The surface this nanobody covered on its target, an FeS cluster biogenesis domain-containing protein from Alicyclobacillus, was a patch of strands and adjoining loops beside a helix. Methionine, leucine, valine and proline side chains lay there among polar and acidic ones.

Target sequence: MMMMLLTERCSHQLSKVQLAKDSYIRLSAEYEGGGCGCSVAVQMKVDERISEDECSVANGISFLMDKHSQAVLGDSVFELDFKDHLGYVLKTPNETLAYGIRLEQ

Starting nanobody (VHH): EVQLVESGGGLVQAGGSLRLSCAASGSISSNNYMGWYRQAPGKQRVVVASISSSLTTEYSNSVKGRFTISRDNAKNTVYLQMNSLKPEDTAVYYCWLWNYDGSFYWGQGTQVTVSS

Predicted structure:
Amino acid sequence: MMMMLLTERCSHQLSKVQLAKDSYIRLSAEYEGGGCGCSVAVQMKVDERISEDECSVANGISFLMDKHSQAVLGDSVFELDFKDHLGYVLKTPNETLAYGIRLEQ
Amino acid sequence: EVQLVESGGGLVQAGGSLRLSCAASGSISSNNYMGWYRQAPGKQRVVVASISSSLTTEYSNSVKGRFTISRDNAKNTVYLQMNSLKPEDTAVYYCWLWNYDGSFYWGQGTQVTVSS
Repeated sequence: MMMMLLTERCSHQLSKVQLAKDSYIRLSAEYEGGGCGCSVAVQMKVDERISEDECSVANGISFLMDKHSQAVLGDSVFELDFKDHLGYVLKTPNETLAYGIRLEQ
Repeated sequence: EVQLVESGGGLVQAGGSLRLSCAASGSISSNNYMGWYRQAPGKQRVVVASISSSLTTEYSNSVKGRFTISRDNAKNTVYLQMNSLKPEDTAVYYCWLWNYDGSFYWGQGTQVTVSS
């Protein structure tokens, strides 16, 4: 299960992006191969939906996550925020998962 | 600040039903979500269900078809109707609320125990 929540700041930031009609934003997650192996790298990009994607709609924007990224992030409510000094920030109720995320087109 | 008060937990036989309630008070944005997480013994807290202030619902696959989330916006109260309960539903159930500004709030939790 993926459920996206967009803060007001994030919604405002995304409204500045000229997304094509029916565009999706993909969240991709990988375990980072650093020394501890406990870090998660998250990427956002405009992409097409495939049949195995989980989809969540928030504020009229469709978000995608493939099975691999879902396994990395787990079943959760996900908040997407935006902060001027950090870029996009992905959080759950329990923790911040990633910051400094950029939207790639 | 937001305060959340859960009620309705207890002991029930497998196949039975329970209804949880959670009342919210304080500084609640007009655009908000309420919902439930649960934590089984020795496991991480995981999402159960959510409902928006516009009444859009989501469910985890493990409870879909058995649990129904609802809310009364006038009372800022969320409900979880749990039917066809199984022993694996045994957990502490936590109410949560999310404000549009990015603030999460948790209740103290209510124990649900399902005996076989």

All structures and outcomes here were computed predictions, and none was tested experimentally. Residues are numbered sequentially along each chain, not by an antibody scheme.

At the start, the binder's CDR3 lay across target residues Leu5 to Glu8 and reached target Val77, Glu79 and Pro93. CDR1 touched target Leu5, CDR2 touched target Met3, and the binder's framework residues Tyr37 and Val47 covered the area around target Ser76. Each trial mutated the incumbent, meaning the best binder so far.

## Trial 1: Tyr33Val, Trp98Val, Tyr100Ser

Three binder aromatics were made smaller. Tyr33 in CDR1 had touched target Leu5. In CDR3, Trp98 had covered target Leu5 to Thr7 and hydrogen-bonded to Glu79, while Tyr100 had lain along target Leu6 to Glu8, bonding to Ser11, Asn59 and the Glu8 backbone.

Predicted binding was sharply reduced, and no reliable pose emerged. Losing so much aromatic surface was a plausible cause, though no single mutation could be blamed.

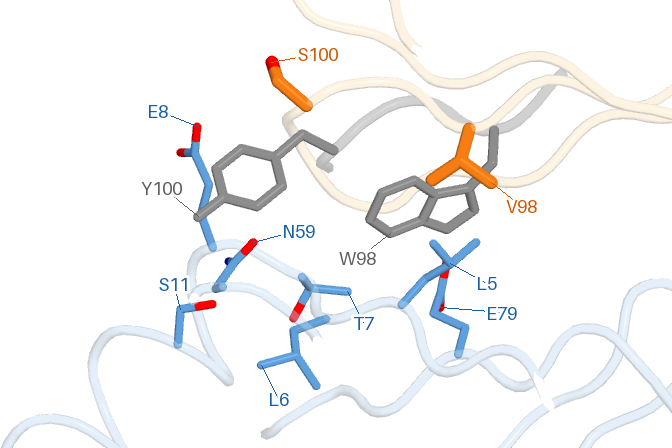
Tyr100Ser and Trp98Val, with old side chains gray, new ones orange, and target residues including Leu5, Glu8 and Glu79 blue. Only one of the repeated predictions is pictured each time, with dashes for its possible hydrogen bonds; only those that persist from model to model count as bonds in the text.

## Trial 2: Ser50Ala

Ser50 in the binder's CDR2, which had rested against target Met3, lost its hydroxyl. Predicted binding was essentially unchanged, so the starting design stayed. Ala50 touched target Leu5 instead, and binder Tyr100 lost its hydrogen bond to target Asn59. Neither that bond nor the serine hydroxyl seemed essential.

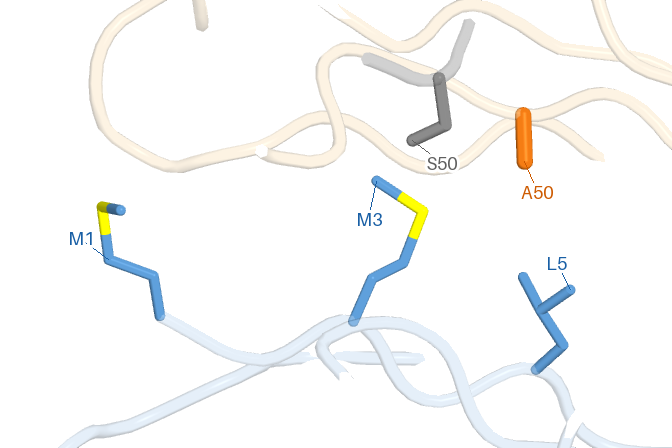
Ser50Ala with target Met1, Met3 and Leu5.

## Trial 3: Phe104Tyr

This mutation added a hydroxyl to a CDR3 ring that had sat against target Leu5, Val77, Glu79 and Pro93. The calculation strongly disfavored it, and the binder could no longer be placed with confidence. The hydroxyl may have been forced into a largely nonpolar spot, where it would shed water without gaining a suitable partner.

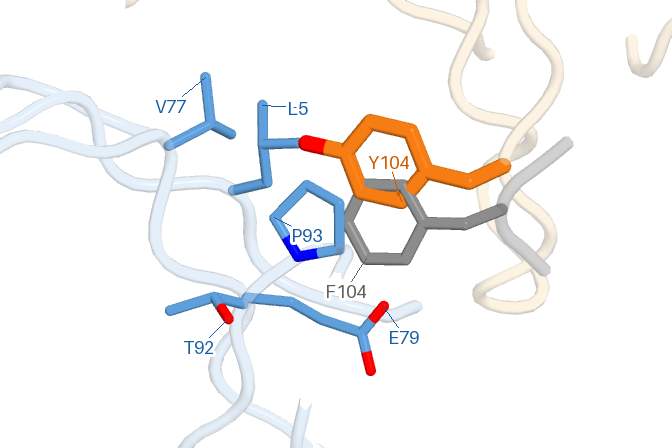
Phe104Tyr among target Leu5, Val77, Glu79 and Pro93.

## Trial 4: Tyr33Met

Binder Tyr33, the CDR1 contact with target Leu5, became methionine. The variant came out far behind in the prediction, with no dependable binding geometry. Hydrophobic character alone was apparently not enough here, and a flexible chain may have intruded where the flat ring had not.

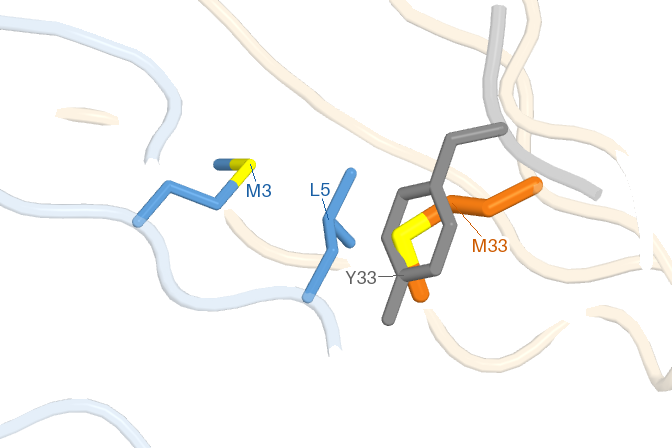
Tyr33Met beside target Met3 and Leu5.

## Trial 5: Ser50Asp, Tyr59Arg, Gly102Tyr

In CDR2, Ser50 had contacted target Met3 and Tyr59 had grazed target Met1. Gly102 in CDR3 had only brushed target Thr7, Glu79 and Lys91. Replacing all three was predicted to diminish binding greatly, and no convincing complex formed. A charge beside target Met3 or bulk in place of a loop glycine could each have been costly, but their effects were not separated.

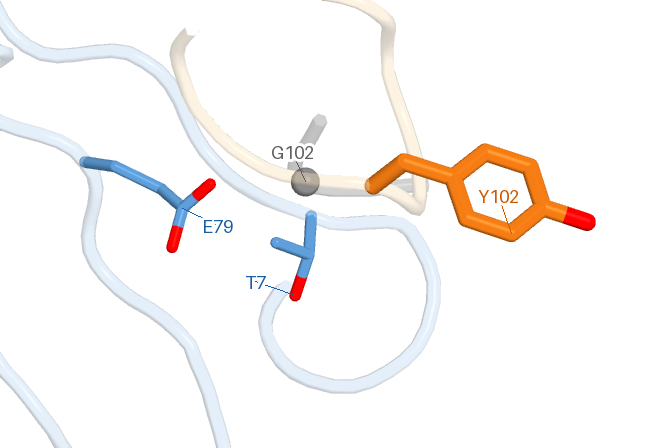
Gly102Tyr near target Thr7 and Glu79.

## Trial 6: Tyr33Ile, Ser103Asp, Phe104Leu

Aliphatic side chains replaced binder Tyr33 and Phe104, which had shared target Leu5, with Phe104 also reaching target Val77, Glu79 and Pro93. Binder Ser103, in marginal contact with target Glu79, became aspartate. Predicted binding fell steeply, leaving the pose uncertain. Altered packing on the leucine and repulsion from the glutamate were both possible reasons.

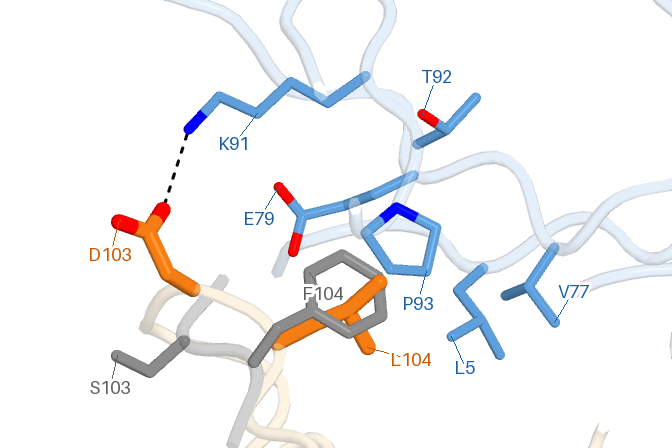
Phe104Leu and Ser103Asp with target Leu5, Val77, Glu79 and Pro93.

## Trial 7: Tyr33Asn, Gly102Pro, Phe104His

The same two binder rings on target Leu5 were exchanged for polar residues, and Gly102, the CDR3 residue skimming target Thr7, Glu79 and Lys91, became proline. This set was heavily disfavored by the calculation and gave no trustworthy pose. Polar groups may have suited the nonpolar patch poorly, or proline may have distorted the loop.

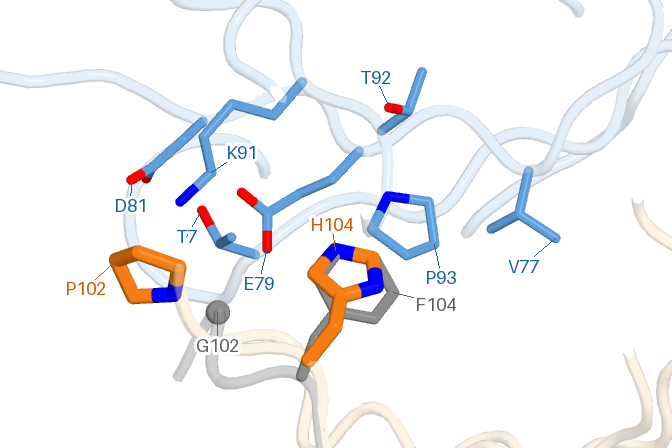
Phe104His and Gly102Pro laid onto the incumbent's pose, near target Thr7, Val77, Glu79 and Pro93.

## Trial 8: Phe104Trp

Binder Phe104, lying against target Leu5, Val77, Glu79 and Pro93, was enlarged to tryptophan. The mutation was predicted to strengthen binding, and the variant became the incumbent.

Trp104 kept the contacts with target Leu5, Val77 and Pro93 but no longer leaned on Glu79. Its broad indole probably covered these nonpolar residues well, without the projecting hydroxyl that tyrosine had brought.

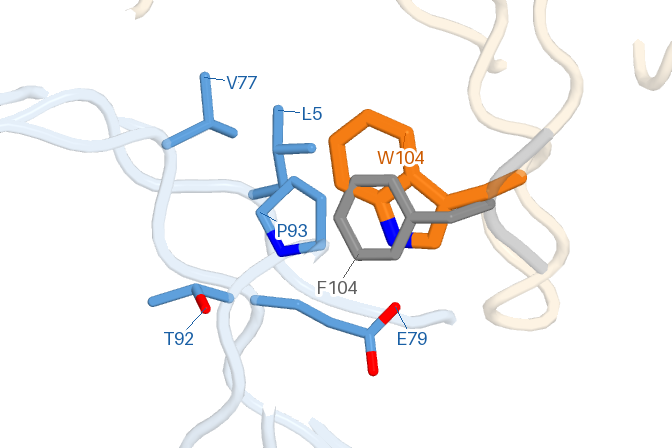
Phe104Trp among target Leu5, Val77, Glu79 and Pro93.

## Trial 9: Asp101Asn

Asp101 in CDR3, which had made only glancing contact with target Arg9, became its neutral amide. Predicted binding was reduced, and the mutation was dropped. Asn101 had no consistent target contact, although binder Trp104 gained a hydrogen bond to target Glu79. The aspartate may have supplied an attraction to the arginine, since opposite charges can interact without close packing.

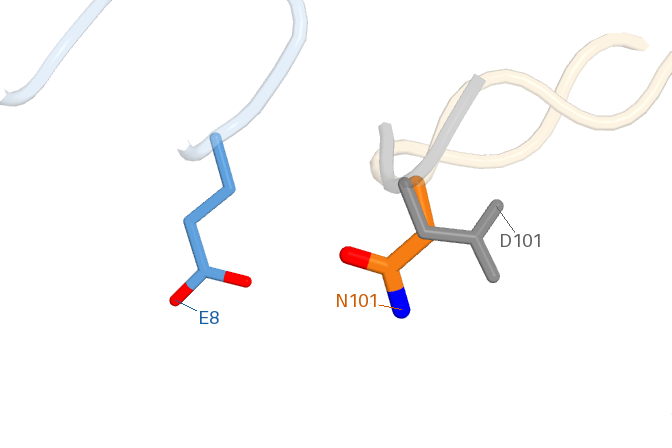
Asp101Asn near target Glu8.

## Trial 10: Tyr100Gln

In the incumbent, binder Tyr100 lay against target Thr7 and Glu8 and shared a backbone hydrogen bond with the latter. Substituting glutamine left the prediction about level, and tyrosine was retained. Gln100 preserved both the packing and the bond with target Glu8, suggesting that the main chain mattered more here than the ring.

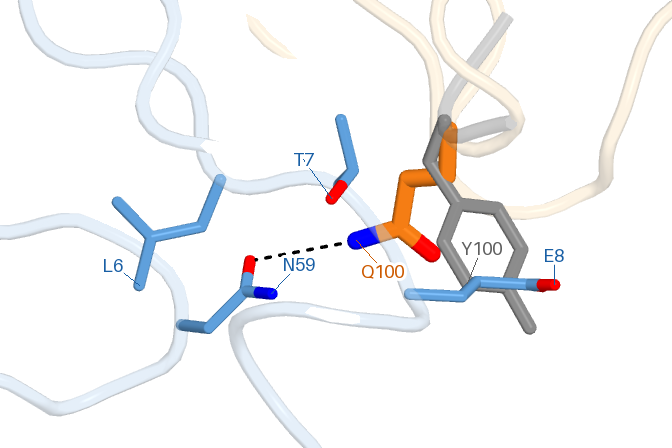
Tyr100Gln with target Leu6, Thr7, Glu8 and Asn59.

## Trial 11: Tyr33Asp, Trp98His, Tyr100Gln

The same glutamine substitution beside target Glu8 was combined with mutations of binder Tyr33, on target Leu5, and binder Trp98, which had spanned target Leu5 to Thr7 and bonded to Glu79. The combination came out behind in the prediction.

Asp33 and His98 both touched target Leu5. His98 kept a bond to target Glu79 but did not reach Leu6 or Thr7, and Gln100 kept the backbone bond. Since Tyr100Gln alone had been neutral, the smaller ring at 98 or the charge at 33 was the likelier cost.

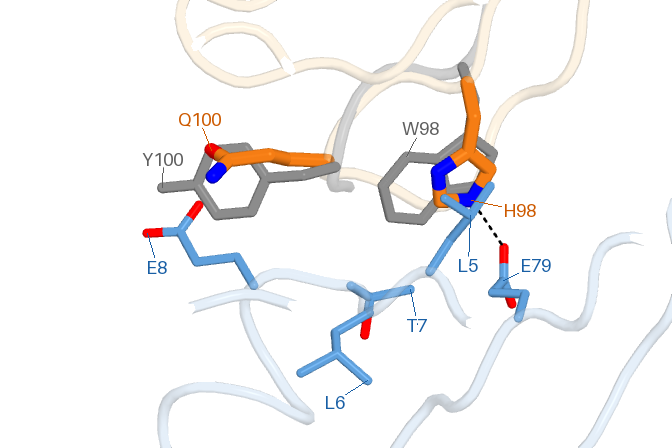
Trp98His and Tyr100Gln with target Leu5 to Glu8 and Glu79.

## Trial 12: Tyr33Gly

This mutation removed the CDR1 side chain that had rested on target Leu5. It was predicted to boost binding and was carried forward alongside Trp104.

Gly33 made no lasting target contact, but the interface shifted around it. Binder Asn31 gained a hydrogen bond to target Asn59, binder Arg45 gained a backbone hydrogen bond to target Asn94, and binder Ser50 met target Met3. Meanwhile, framework Tyr37 and Val47 lost contact with target Val77, and Val47 also left target Met3. Glycine may have given the binder room or backbone freedom to settle differently, which methionine would not have offered.

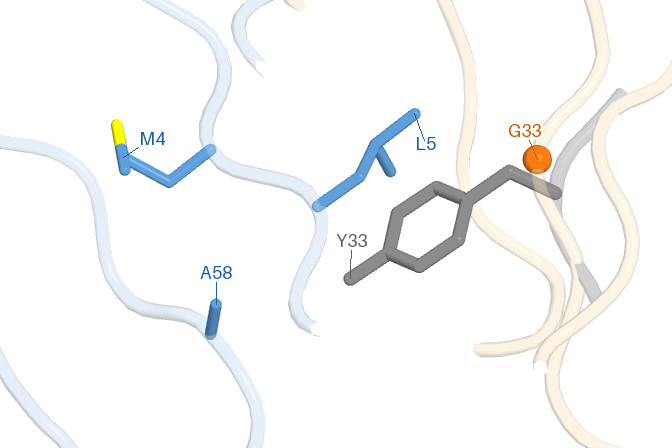
Tyr33Gly with target Met4, Leu5 and Ala58.

## Trial 13: Ser50Met

Binder Ser50, again touching target Met3, was lengthened to methionine. The calculation showed no clear preference, so the incumbent stood. Met50 reached target Met3, Leu5 and Val77, and packing increased at binder Tyr37, Val47 and Trp96. However, the new bonds to target Asn59 and Asn94 disappeared, as did binder Glu58's contact with target Met1. The gains and losses may have cancelled.

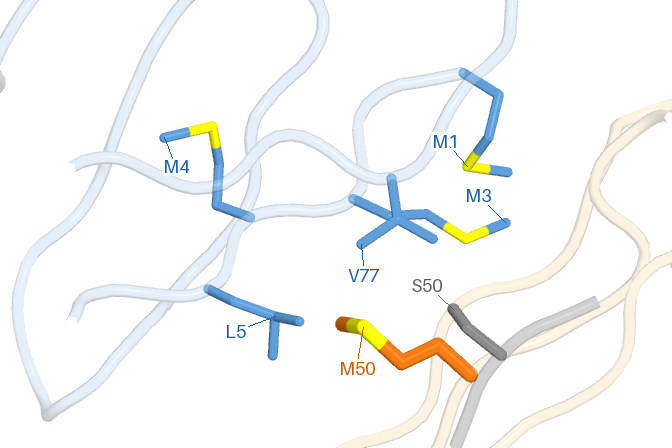
Ser50Met with target Met1, Met3, Leu5 and Val77.

## Trial 14: Tyr100Ala

Binder Tyr100 now lay along target Leu6 to Glu8, with hydrogen bonds to Ser11, Asn59 and the Glu8 backbone. When it was trimmed to alanine, predicted binding was about unchanged, and the mutation was not kept. Ala100 still touched target Glu8 and made the backbone bond, so the tyrosine's other contacts appeared to bring little net benefit.

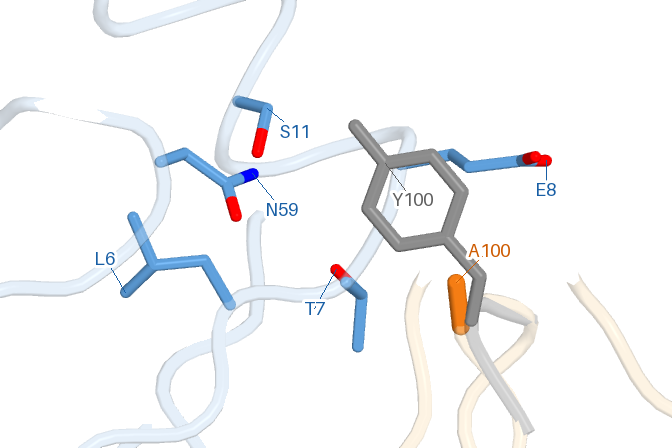
Tyr100Ala with target Leu6 to Glu8, Ser11 and Asn59.

## Trial 15: Asn31Lys, Tyr100Ala, Asp101Asn

That truncation was joined by mutations of binder Asn31, which had bonded to target Asn59, and binder Asp101, which had lightly touched target Thr7 and Arg9. Together they were predicted to weaken binding severely.

Ala100 held on to target Glu8, but neither Lys31 nor Asn101 found a stable partner. Adding a positive charge and removing a negative one may have been unfavorable near target Arg9, consistent with Asp101Asn alone.

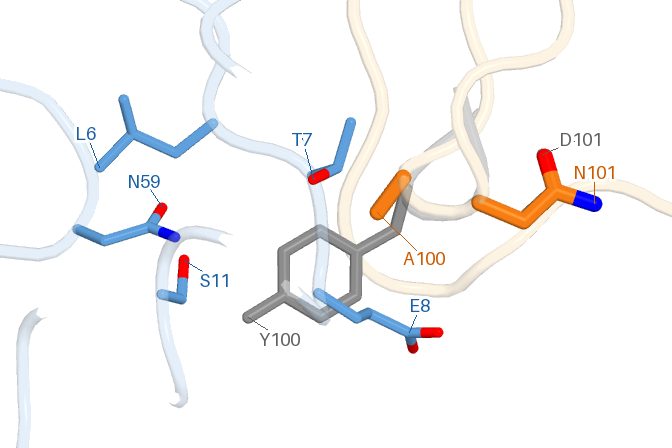
Tyr100Ala and Asp101Asn with target Leu6 to Glu8, Ser11 and Asn59.

## Trial 16: Tyr59Phe

Tyr59 in CDR2, scarcely in contact with target Met1, lost its hydroxyl. The variant came out roughly even in the prediction and was not adopted. Phe59 remained just as peripheral, which probably explained the lack of effect.

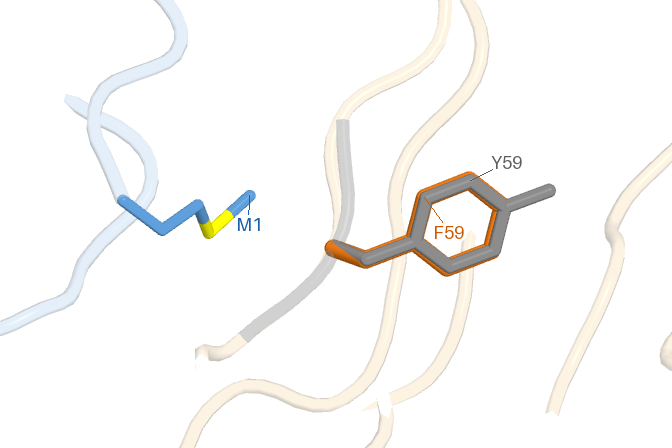
Tyr59Phe beside target Met1.

## Trial 17: Asn31Ile, Tyr100Phe, Trp104Phe

Binder Asn31 and Tyr100 had both bonded to target Asn59, and the tyrosine had also engaged target Leu6 to Glu8 and Ser11. Both became nonpolar, while binder Trp104, on target Leu5, Val77 and Pro93, reverted to phenylalanine. Predicted binding was improved, making this the incumbent.

Ile31 had no persistent contact, Phe100 kept only the backbone bond to target Glu8, and Phe104 touched target Pro93. Elsewhere, binder Asn32 settled against target Leu5 and bonded to the Leu6 backbone. Binder Tyr37 regained target Val77, while binder Trp98 left target Leu6 and Thr7. The benefit may have come from this rearrangement, but it could not be assigned to any one mutation.

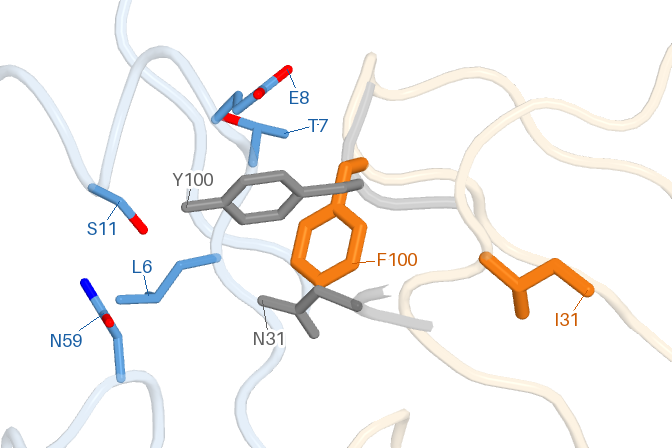
Tyr100Phe and Asn31Ile with target Leu6 to Glu8, Ser11 and Asn59.

## Trial 18: Gly33Arg

Binder Gly33, only just within reach of target Leu5, became arginine. The calculation strongly disfavored the mutation, and the incumbent was kept. No reliable pose remained, perhaps because a long, charged side chain could not be accommodated beside the leucine.

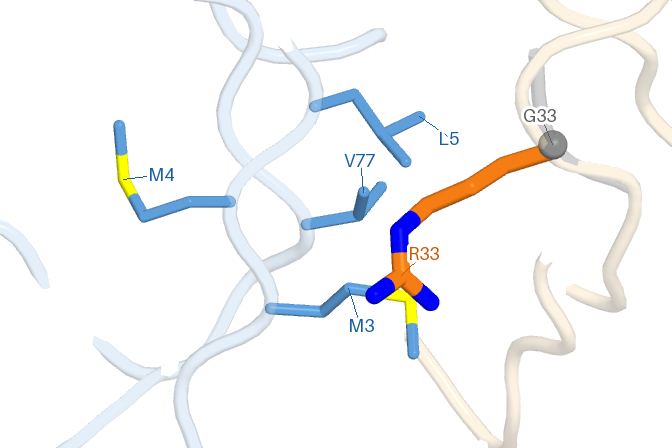
Gly33Arg laid onto the incumbent's pose, with target Met3, Met4, Leu5 and Val77.

## The resulting design

The best design came from trial 17 and was far ahead of the start in predicted binding. It carried Asn31Ile, Tyr33Gly and Tyr100Phe, with position 104 back at its original phenylalanine.

Final sequence: EVQLVESGGGLVQAGGSLRLSCAASGSISSINGMGWYRQAPGKQRVVVASISSSLTTEYSNSVKGRFTISRDNAKNTVYLQMNSLKPEDTAVYYCWLWNFDGSFYWGQGTQVTVSS

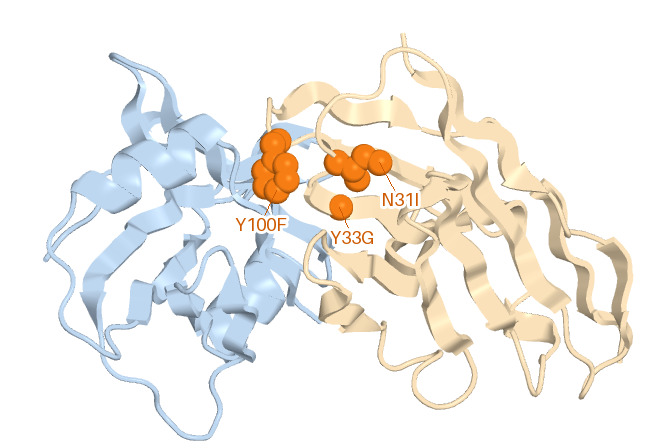
The whole final complex, with the target pale blue, the binder pale orange, and side chains that differ from the start as orange spheres.

The predictions favored a binder that laid aromatic side chains over target Leu5, Val77 and Pro93. Binder Tyr37, Trp96, Trp98, Phe104 and Trp106 provided that cover, while Val47 and CDR2 covered target Met1 and Met3. Position 104 suited phenylalanine or tryptophan, whereas tyrosine was strongly disfavored. Trp98, which also bonded to target Glu79, looked worth keeping, although it was only replaced in combinations.

The favored design also made hydrogen bonds involving the backbone, linking binder Asn32, Arg45, Phe100 and Asp101 to target Leu6, Asn94, Glu8 and Arg9, respectively. Position 100 tolerated quite different side chains, while 101 did better with aspartate than with asparagine. Positions 50 and 59 accepted the nonpolar substitutions tried, without clear gain.

At binder position 33, the predictions preferred glycine to tyrosine and went strongly against methionine and arginine. Overall, they favored leaving that position free of a side chain, keeping the acid near target Arg9, and avoiding smaller or more polar replacements for the CDR3 rings on the hydrophobic patch.